# Designing a minibinder for a fungal NAD(P)-binding protein

An exposed strand edge flanked by greasy side chains poses a double problem: a partner must satisfy backbone hydrogen bonds while fitting the nonpolar surfaces on either side. Here that site belongs to an NAD(P)-binding protein from Candolleomyces aberdarensis, and the partner is a 69-residue minibinder. All structures and outcomes below are computed predictions rather than measurements.

Target sequence: MSSTWLVTGSNRGIGLAIVDLLLKDTSNFVIATTRKPYAESLRELVEHVNIPGKPPRLHIVRLDVQDAGEAQRAADIVAELVPGGIDYFVGNAGVNYQPQTAFDDLDLDLFLEELKYYTVDVIRLLKPFLPLILKSSAKKVVFLTSICSSLELAKKFHDISYPYCVAKTALNMLLVKWGFVFNIPTF

Starting binder: MVEVVEALLRLVLNGPIIVVDDKSVDDDDDIYEFILIDIENPRVYRILIDERGEAKVFRIDGDDEIRVS

This is the structural model for those sequences.
């Protein structure tokens, strides 16, 4: 059975690993989004996976989650590629701008940008893609989060990634609240 | 990495029905966390996966987390 996947932040790391493993199953159709669509790793993967004369199984779409308007533009492009919608939406794109900055040395404007990334920008991402997700049969959304968001484990991570941990905690609440929207009858 | 991604994909595709024993997955190994939202059967899950691919899954139900695997 064919399944359509969208994976954000696909040019390296966990996102690329997810895309690579998905493509080993020839029944999967993958949309890999990235702010770096010219990354050599992605170009090489396209050449390996997409066989001339056959329908493509991998598409690369530019998407910078922080740039207002790019999520809608990417969703419009993806809508043309996937008439059946998106079965699995994988939110993997992320930032960690100040991973080792001491608390007294934090750049507060950059902290605000990281908070925006994991809150407002996530909403801007999900809104234009939700119709494509709802069009599918599977309708599943998965986000990479972090245990550093845990209040219970906060002492373990007490000296690193202050803005990231705070932003990921906000992301956890956002995703849970968003998930429960679908329990409301008018939705 | 492969083990983590394989465990994640299995849970996403098949749903969190895997029974995990009582041992915690939050030891000193790198622990990967995901939130899975199933819109069709509205459920929200928190998934913890260690470097070996061993998973601990919690369904978030109302104000509490309920372990389902």

The binder's first strand pairs with the target's strand around Val141 to Thr145, while its helix lies against the target's Trp5, Ile18 and Leu21. Mutations are always in the binder, and each design is made from and compared with the incumbent, the best design so far.

1. Q: Glu33 hydrogen-bonds to the target's Thr145, Ser146 and Ile147, while Ile37 packs against its Leu175, Trp178 and Gly179. How does Glu33Lys + Ile37Lys fare?

A: It ranks far lower, with no reliable pose. Lysine cannot accept hydrogen bonds as glutamate does, and at 37 it would bring charge into a nonpolar patch. Either could be responsible.

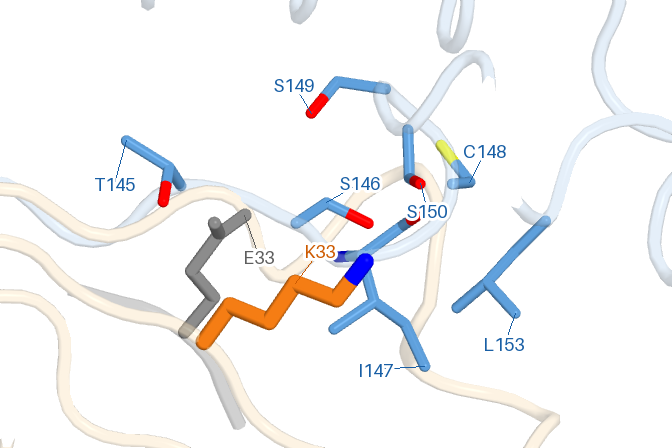
Glu33Lys overlaid on the earlier pose near Thr145, Ser146 and Ile147, with the old side chain gray, the new one orange and target residues blue. Each close-up shows one of several predicted models, with close polar atoms joined by dashes; the text goes by what most predictions agree on, which may be fewer bonds.

2. Q: Val2 has no steady contact, Ile35 rests on the target's Thr145, Asn172 and Leu175, and Pro42 on its Phe182 and Asn183. What follows from Val2Ile + Ile35Asp + Pro42Val?

A: The design ranks far lower and cannot be placed confidently. Burying aspartate's charge at 35 is a plausible cause.

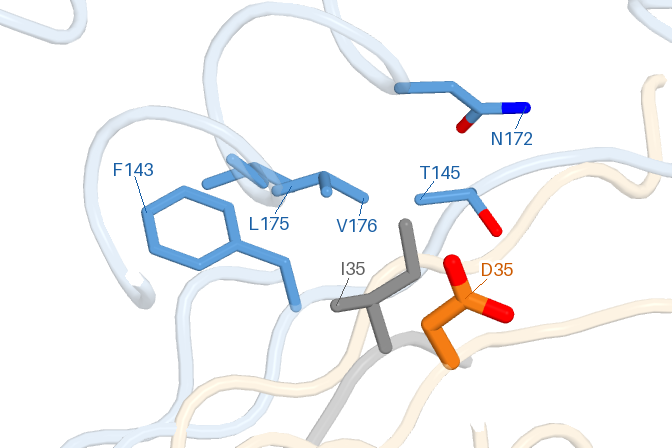
Ile35Asp overlaid on the earlier pose near the target's Thr145, Asn172 and Leu175.

3. Q: Leu9 touches the target's Trp5, Leu21 and Leu22, and Pro42 its Phe182 and Asn183. What about Leu9Ile + Pro42Lys?

A: This ranks higher and becomes the incumbent. Both positions keep their partners, while binder Ile39 gains the target's Leu134 and binder Asp61 its Phe180. A small repacking may help, though other contacts disappear and neither mutation is tested alone.

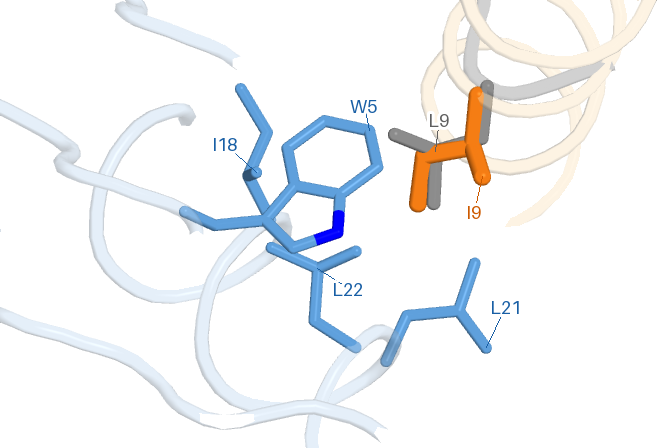
Leu9Ile beside the target's Trp5, Leu21 and Leu22.

4. Q: Ile35 sits against the target's Thr145, Asn172 and Leu175, Asp38 touches its Lys140, and Glu54 has no steady partner. Where does Ile35Phe + Asp38Glu + Glu54Asp land?

A: It ranks about level, so the incumbent stays. Phe35 also reaches the target's Val176, and Glu38 forms a salt bridge with its Lys140, but packing on its Phe143 and Phe180 diminishes. Position 35 apparently has room for a larger hydrophobe.

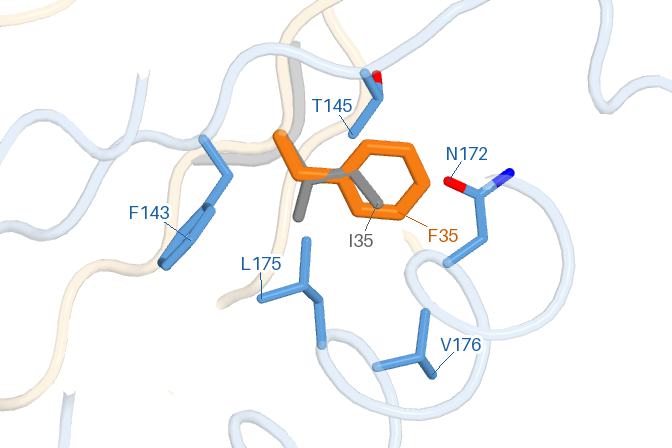
Ile35Phe near the target's Thr145, Leu175 and Val176.

5. Q: Val12 packs on the target's Trp5, Tyr88 and Val142, Ile37 on its Leu175 and Trp178, and Asp61 on its Phe180. How does Val12Lys + Ile37His + Asp61Ala compare?

A: It ranks far lower, without a dependable pose. Two hydrophobic contact residues turn polar, which probably costs both packing and the energy of shedding water.

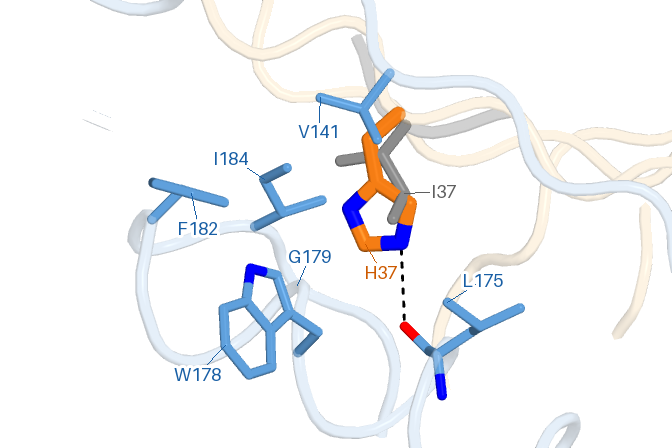
Ile37His near the target's Val141, Leu175 and Trp178.

6. Q: Glu6 touches the target's Leu21, Phe34 its Val142, Phe143 and Leu144, and Lys42 its Phe182 and Asn183. What does Glu6Leu + Phe34Tyr + Lys42Asp do?

A: The ranking falls far lower, and the pose is uncertain. Tyrosine's hydroxyl may lack a partner in these nonpolar surroundings, though the other mutations could contribute.

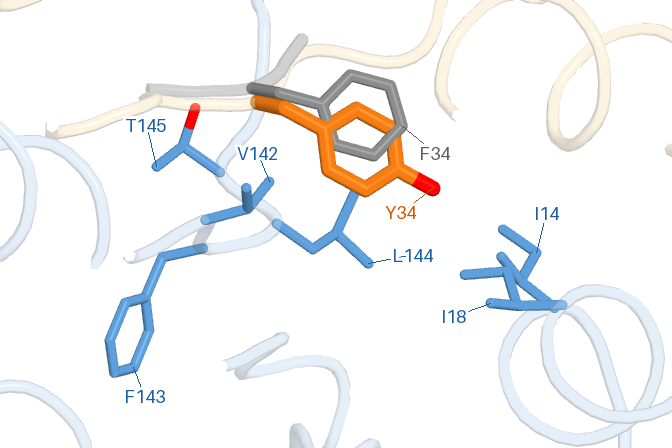
Phe34Tyr near the target's Val142, Phe143 and Leu144.

7. Q: Glu6, Asp38 and Lys42 touch the target's Leu21, Lys140 and Phe182/Asn183, respectively. What comes of Glu6Arg + Asp38Glu + Lys42Gly?

A: The ranking is essentially unchanged, and the incumbent remains. Arg6 and Glu38 only graze the target, while Gly42 makes a backbone hydrogen bond with its Phe182. These original side chains seem dispensable.

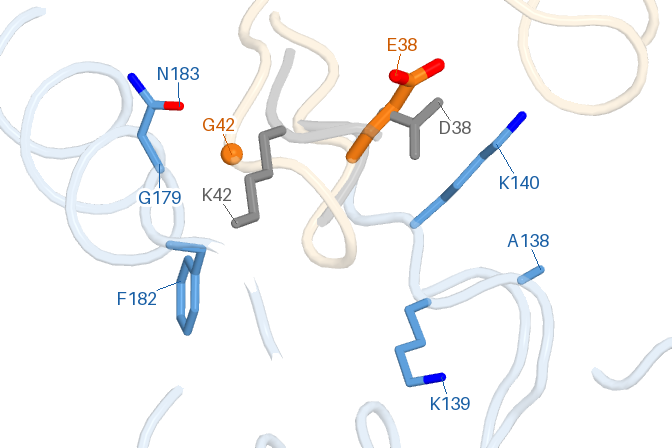
Lys42Gly and Asp38Glu near the target's Lys139, Lys140 and Phe182.

8. Q: Val5 meets the target's Ala17, Ile18 and Leu21, Ile37 its Leu175 and Trp178, and Asp38 its Lys140. How does Val5Glu + Ile37Leu + Asp38Trp rank?

A: Far lower, with no trustworthy pose. Glutamate at 5 would face a greasy helix, and leucine favors strands less than isoleucine does. Their effects cannot be separated from the added tryptophan's.

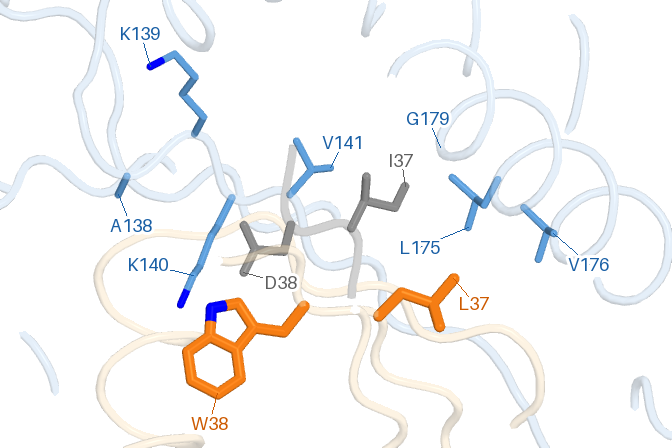
Ile37Leu and Asp38Trp overlaid on the earlier pose near the target's Lys140, Val141 and Leu175.

9. Q: Leu13 contacts the target's Trp5 and Tyr88, Ile17 has no steady partner, and Ile31 contacts its Ile147. What happens with Leu13Glu + Ile17Ala + Ile31Val?

A: It ranks higher and takes over as incumbent. Glu13 keeps only the target's Trp5, Val31 retains its Ile147, and binder Leu36 and Glu40 pick up its Val142 and Lys139. Removing exposed hydrophobic surface may help, but the contacts offer no clear explanation.

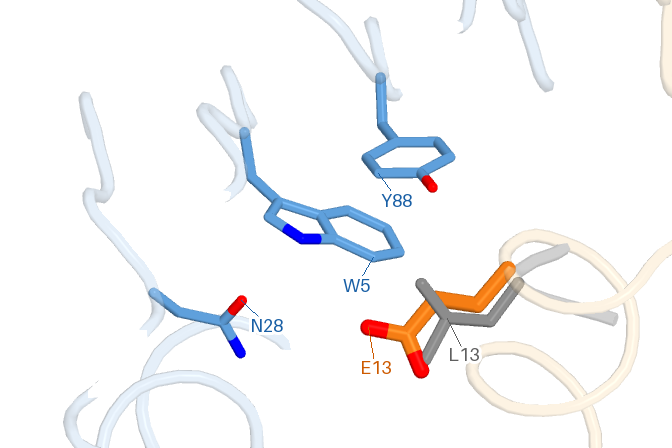
Leu13Glu near the target's Trp5, Asn28 and Tyr88.

10. Q: Glu6 touches the target's Leu21, Asn14 brushes its Lys140, and Val44 packs on its Val176, Gly179 and Phe180. Where does Glu6Val + Asn14Trp + Val44Phe stand?

A: This design ranks lower. Val6 and Trp14 add no partners, and Phe44 loses the target's Phe180. The ring may fit poorly so close to the target's helix.

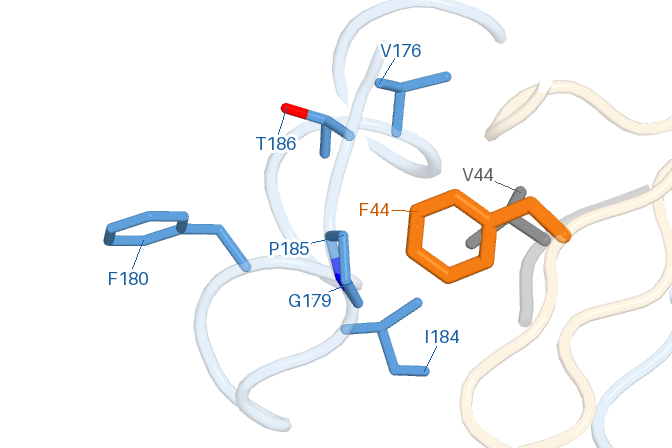
Val44Phe near the target's Val176, Gly179 and Phe180.

11. Q: Met1 touches the target's Ile14 and Ala17, while Ile37 and Val44 cover its helix from Leu175 to Phe180. How does Met1Leu + Ile37Glu + Val44Trp fare?

A: It ranks far lower. Leu1 keeps its partners. Glu37 preserves strand pairing but loses the target's Leu175 and Gly179, and Trp44 loses its Val176 and Phe180 while reaching Asn183. Charge and bulk probably both disrupt this patch.

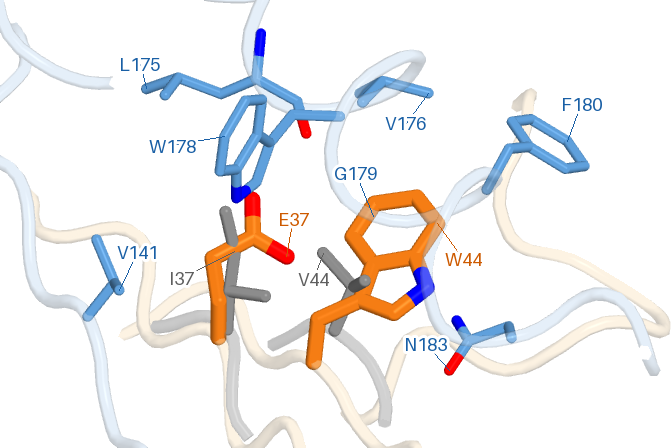
Ile37Glu and Val44Trp near the target's Leu175, Trp178 and Gly179.

12. Q: Val5 contacts the target's Ala17, Ile18 and Leu21, Val44 its Val176, Gly179 and Phe180, and Asp50 nothing steadily. What results from Val5Ala + Val44Ile + Asp50Ser?

A: The design ranks higher and is the new incumbent. Ala5 gives up the target's Leu21 and Ile44 its Val176, but binder Met1, Val2 and Ile9 gain its Gly13, Leu21 and Ile18, respectively. Small, helix-favoring alanine may let the helix settle better, though the credit cannot be assigned.

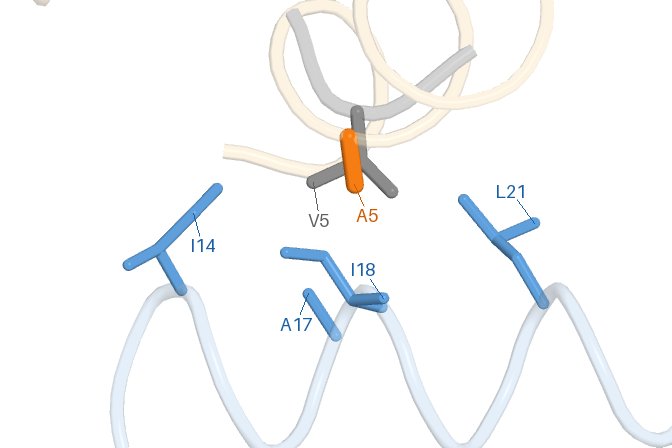
Val5Ala near the target's Ala17, Ile18 and Leu21.

13. Q: Binder Ala7 and Ile18 lack steady contacts, and Glu33 hydrogen-bonds to the target's Thr145 and Ser146. What about Ala7Arg + Ile18Lys + Glu33Thr?

A: It ranks about the same and is not carried forward. Arg7 and Lys18 find no steady partners, while Thr33 keeps those hydrogen bonds. A side-chain oxygen may matter more here than negative charge.

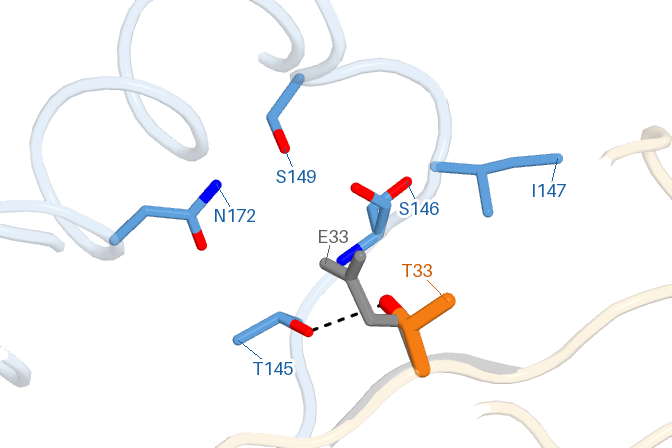
Glu33Thr near the target's Thr145, Ser146 and Ile147.

14. Q: Ile9 packs on the target's Trp5, Ile18, Leu21 and Leu22, Glu33 bonds to its Thr145 and Ser146, and Lys42 meets its Asn183. How does Ile9Gly + Glu33Leu + Lys42Asn compare?

A: It ranks far lower. Gly9 merely grazes the target's Trp5, Leu33 keeps only backbone hydrogen bonds, and Asn42 loses the backbone bond to its Asn183. An emptied pocket and unsatisfied polar groups are likely costs.

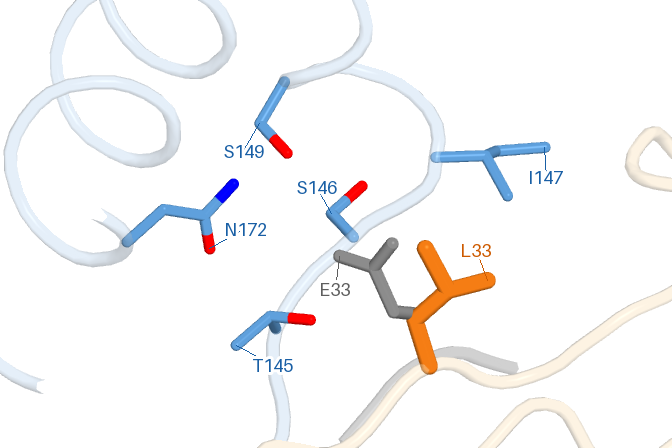
Glu33Leu near the target's Thr145, Ser146 and Ile147.

15. Q: Val12 touches the target's Trp5, Tyr88 and Val142, Phe34 its Val142 to Leu144, and Ile39 its Leu134, Lys139 and Phe182. What does Val12Ile + Phe34Leu + Ile39Phe bring?

A: The result ranks far lower. Ile12 keeps its partners, and Phe39 adds the target's Leu130, Val141 and Trp178. However, Leu34 loses the target's Phe143, and binder Ile35 and Ile37 lose its Asn172 and Leu175. The altered sizes may unseat the central strand.

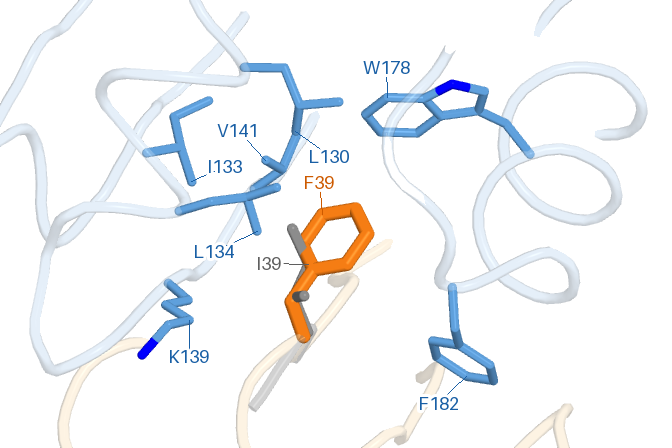
Ile39Phe among the target's Leu130, Leu134, Trp178 and Phe182.

16. Q: Val12 lies against the target's Trp5, Tyr88 and Val142, Lys23 has no steady partner, and Asp29 skims its Lys156. How does Val12Trp + Lys23His + Asp29Gln rank?

A: It comes out far lower. Trp12 adds the target's Val90, but binder Ile9 loses its Ile18, and neither His23 nor Gln29 makes steady contact. The large ring may wedge the helix away.

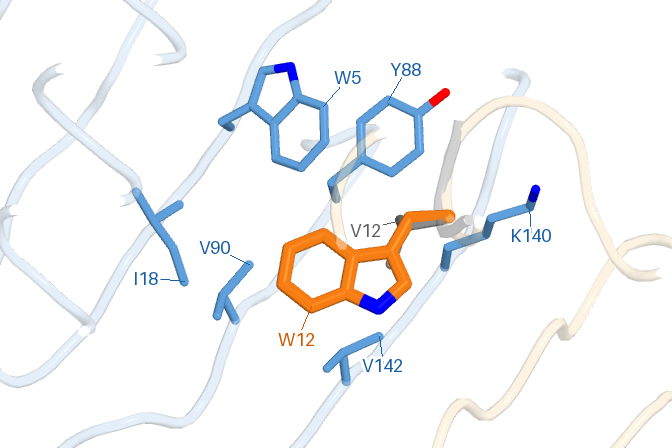
Val12Trp near the target's Trp5, Tyr88, Val90 and Val142.

Design 12 is the best overall, ranking far higher than the start with a confidently predicted interface. It carries Val5Ala + Leu9Ile + Leu13Glu + Ile17Ala + Ile31Val + Pro42Lys + Val44Ile + Asp50Ser.

Final binder: MVEVAEALIRLVENGPAIVVDDKSVDDDDDVYEFILIDIENKRIYRILISERGEAKVFRIDGDDEIRVS

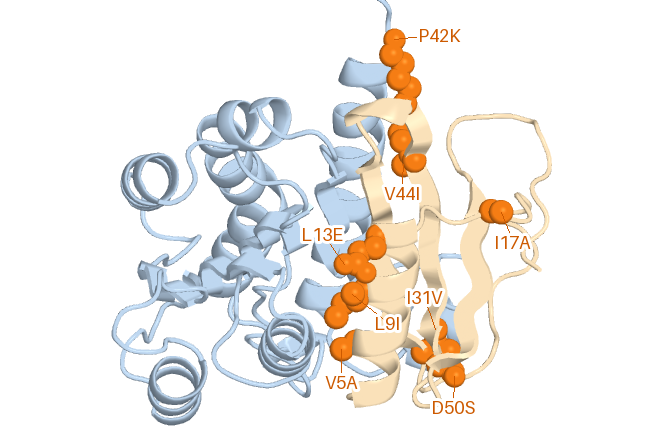
The final complex, with the target pale blue, the binder pale orange and side chains that differ from the start shown as orange spheres.

The predictions favor a binder strand paired with the target through positions 33, 35, 37 and 39. Its preferred side chains are a hydrogen-bonding glutamate or threonine at 33, phenylalanine at 34, isoleucine or phenylalanine at 35, and isoleucine at 37 and 39. Every design replacing Ile37 ranks far lower, although always with other mutations present.

On the binder's helix, the favored residues are alanine at 5, isoleucine at 9 and a compact valine at 12, with glutamate tolerated at 13. Position 44 suits a modest branched hydrophobe. The predictions argue against charge at 5, 12, 35 or 37, glycine at 9, and large rings at 12 or 44, since extra contacts do not ensure a better fit.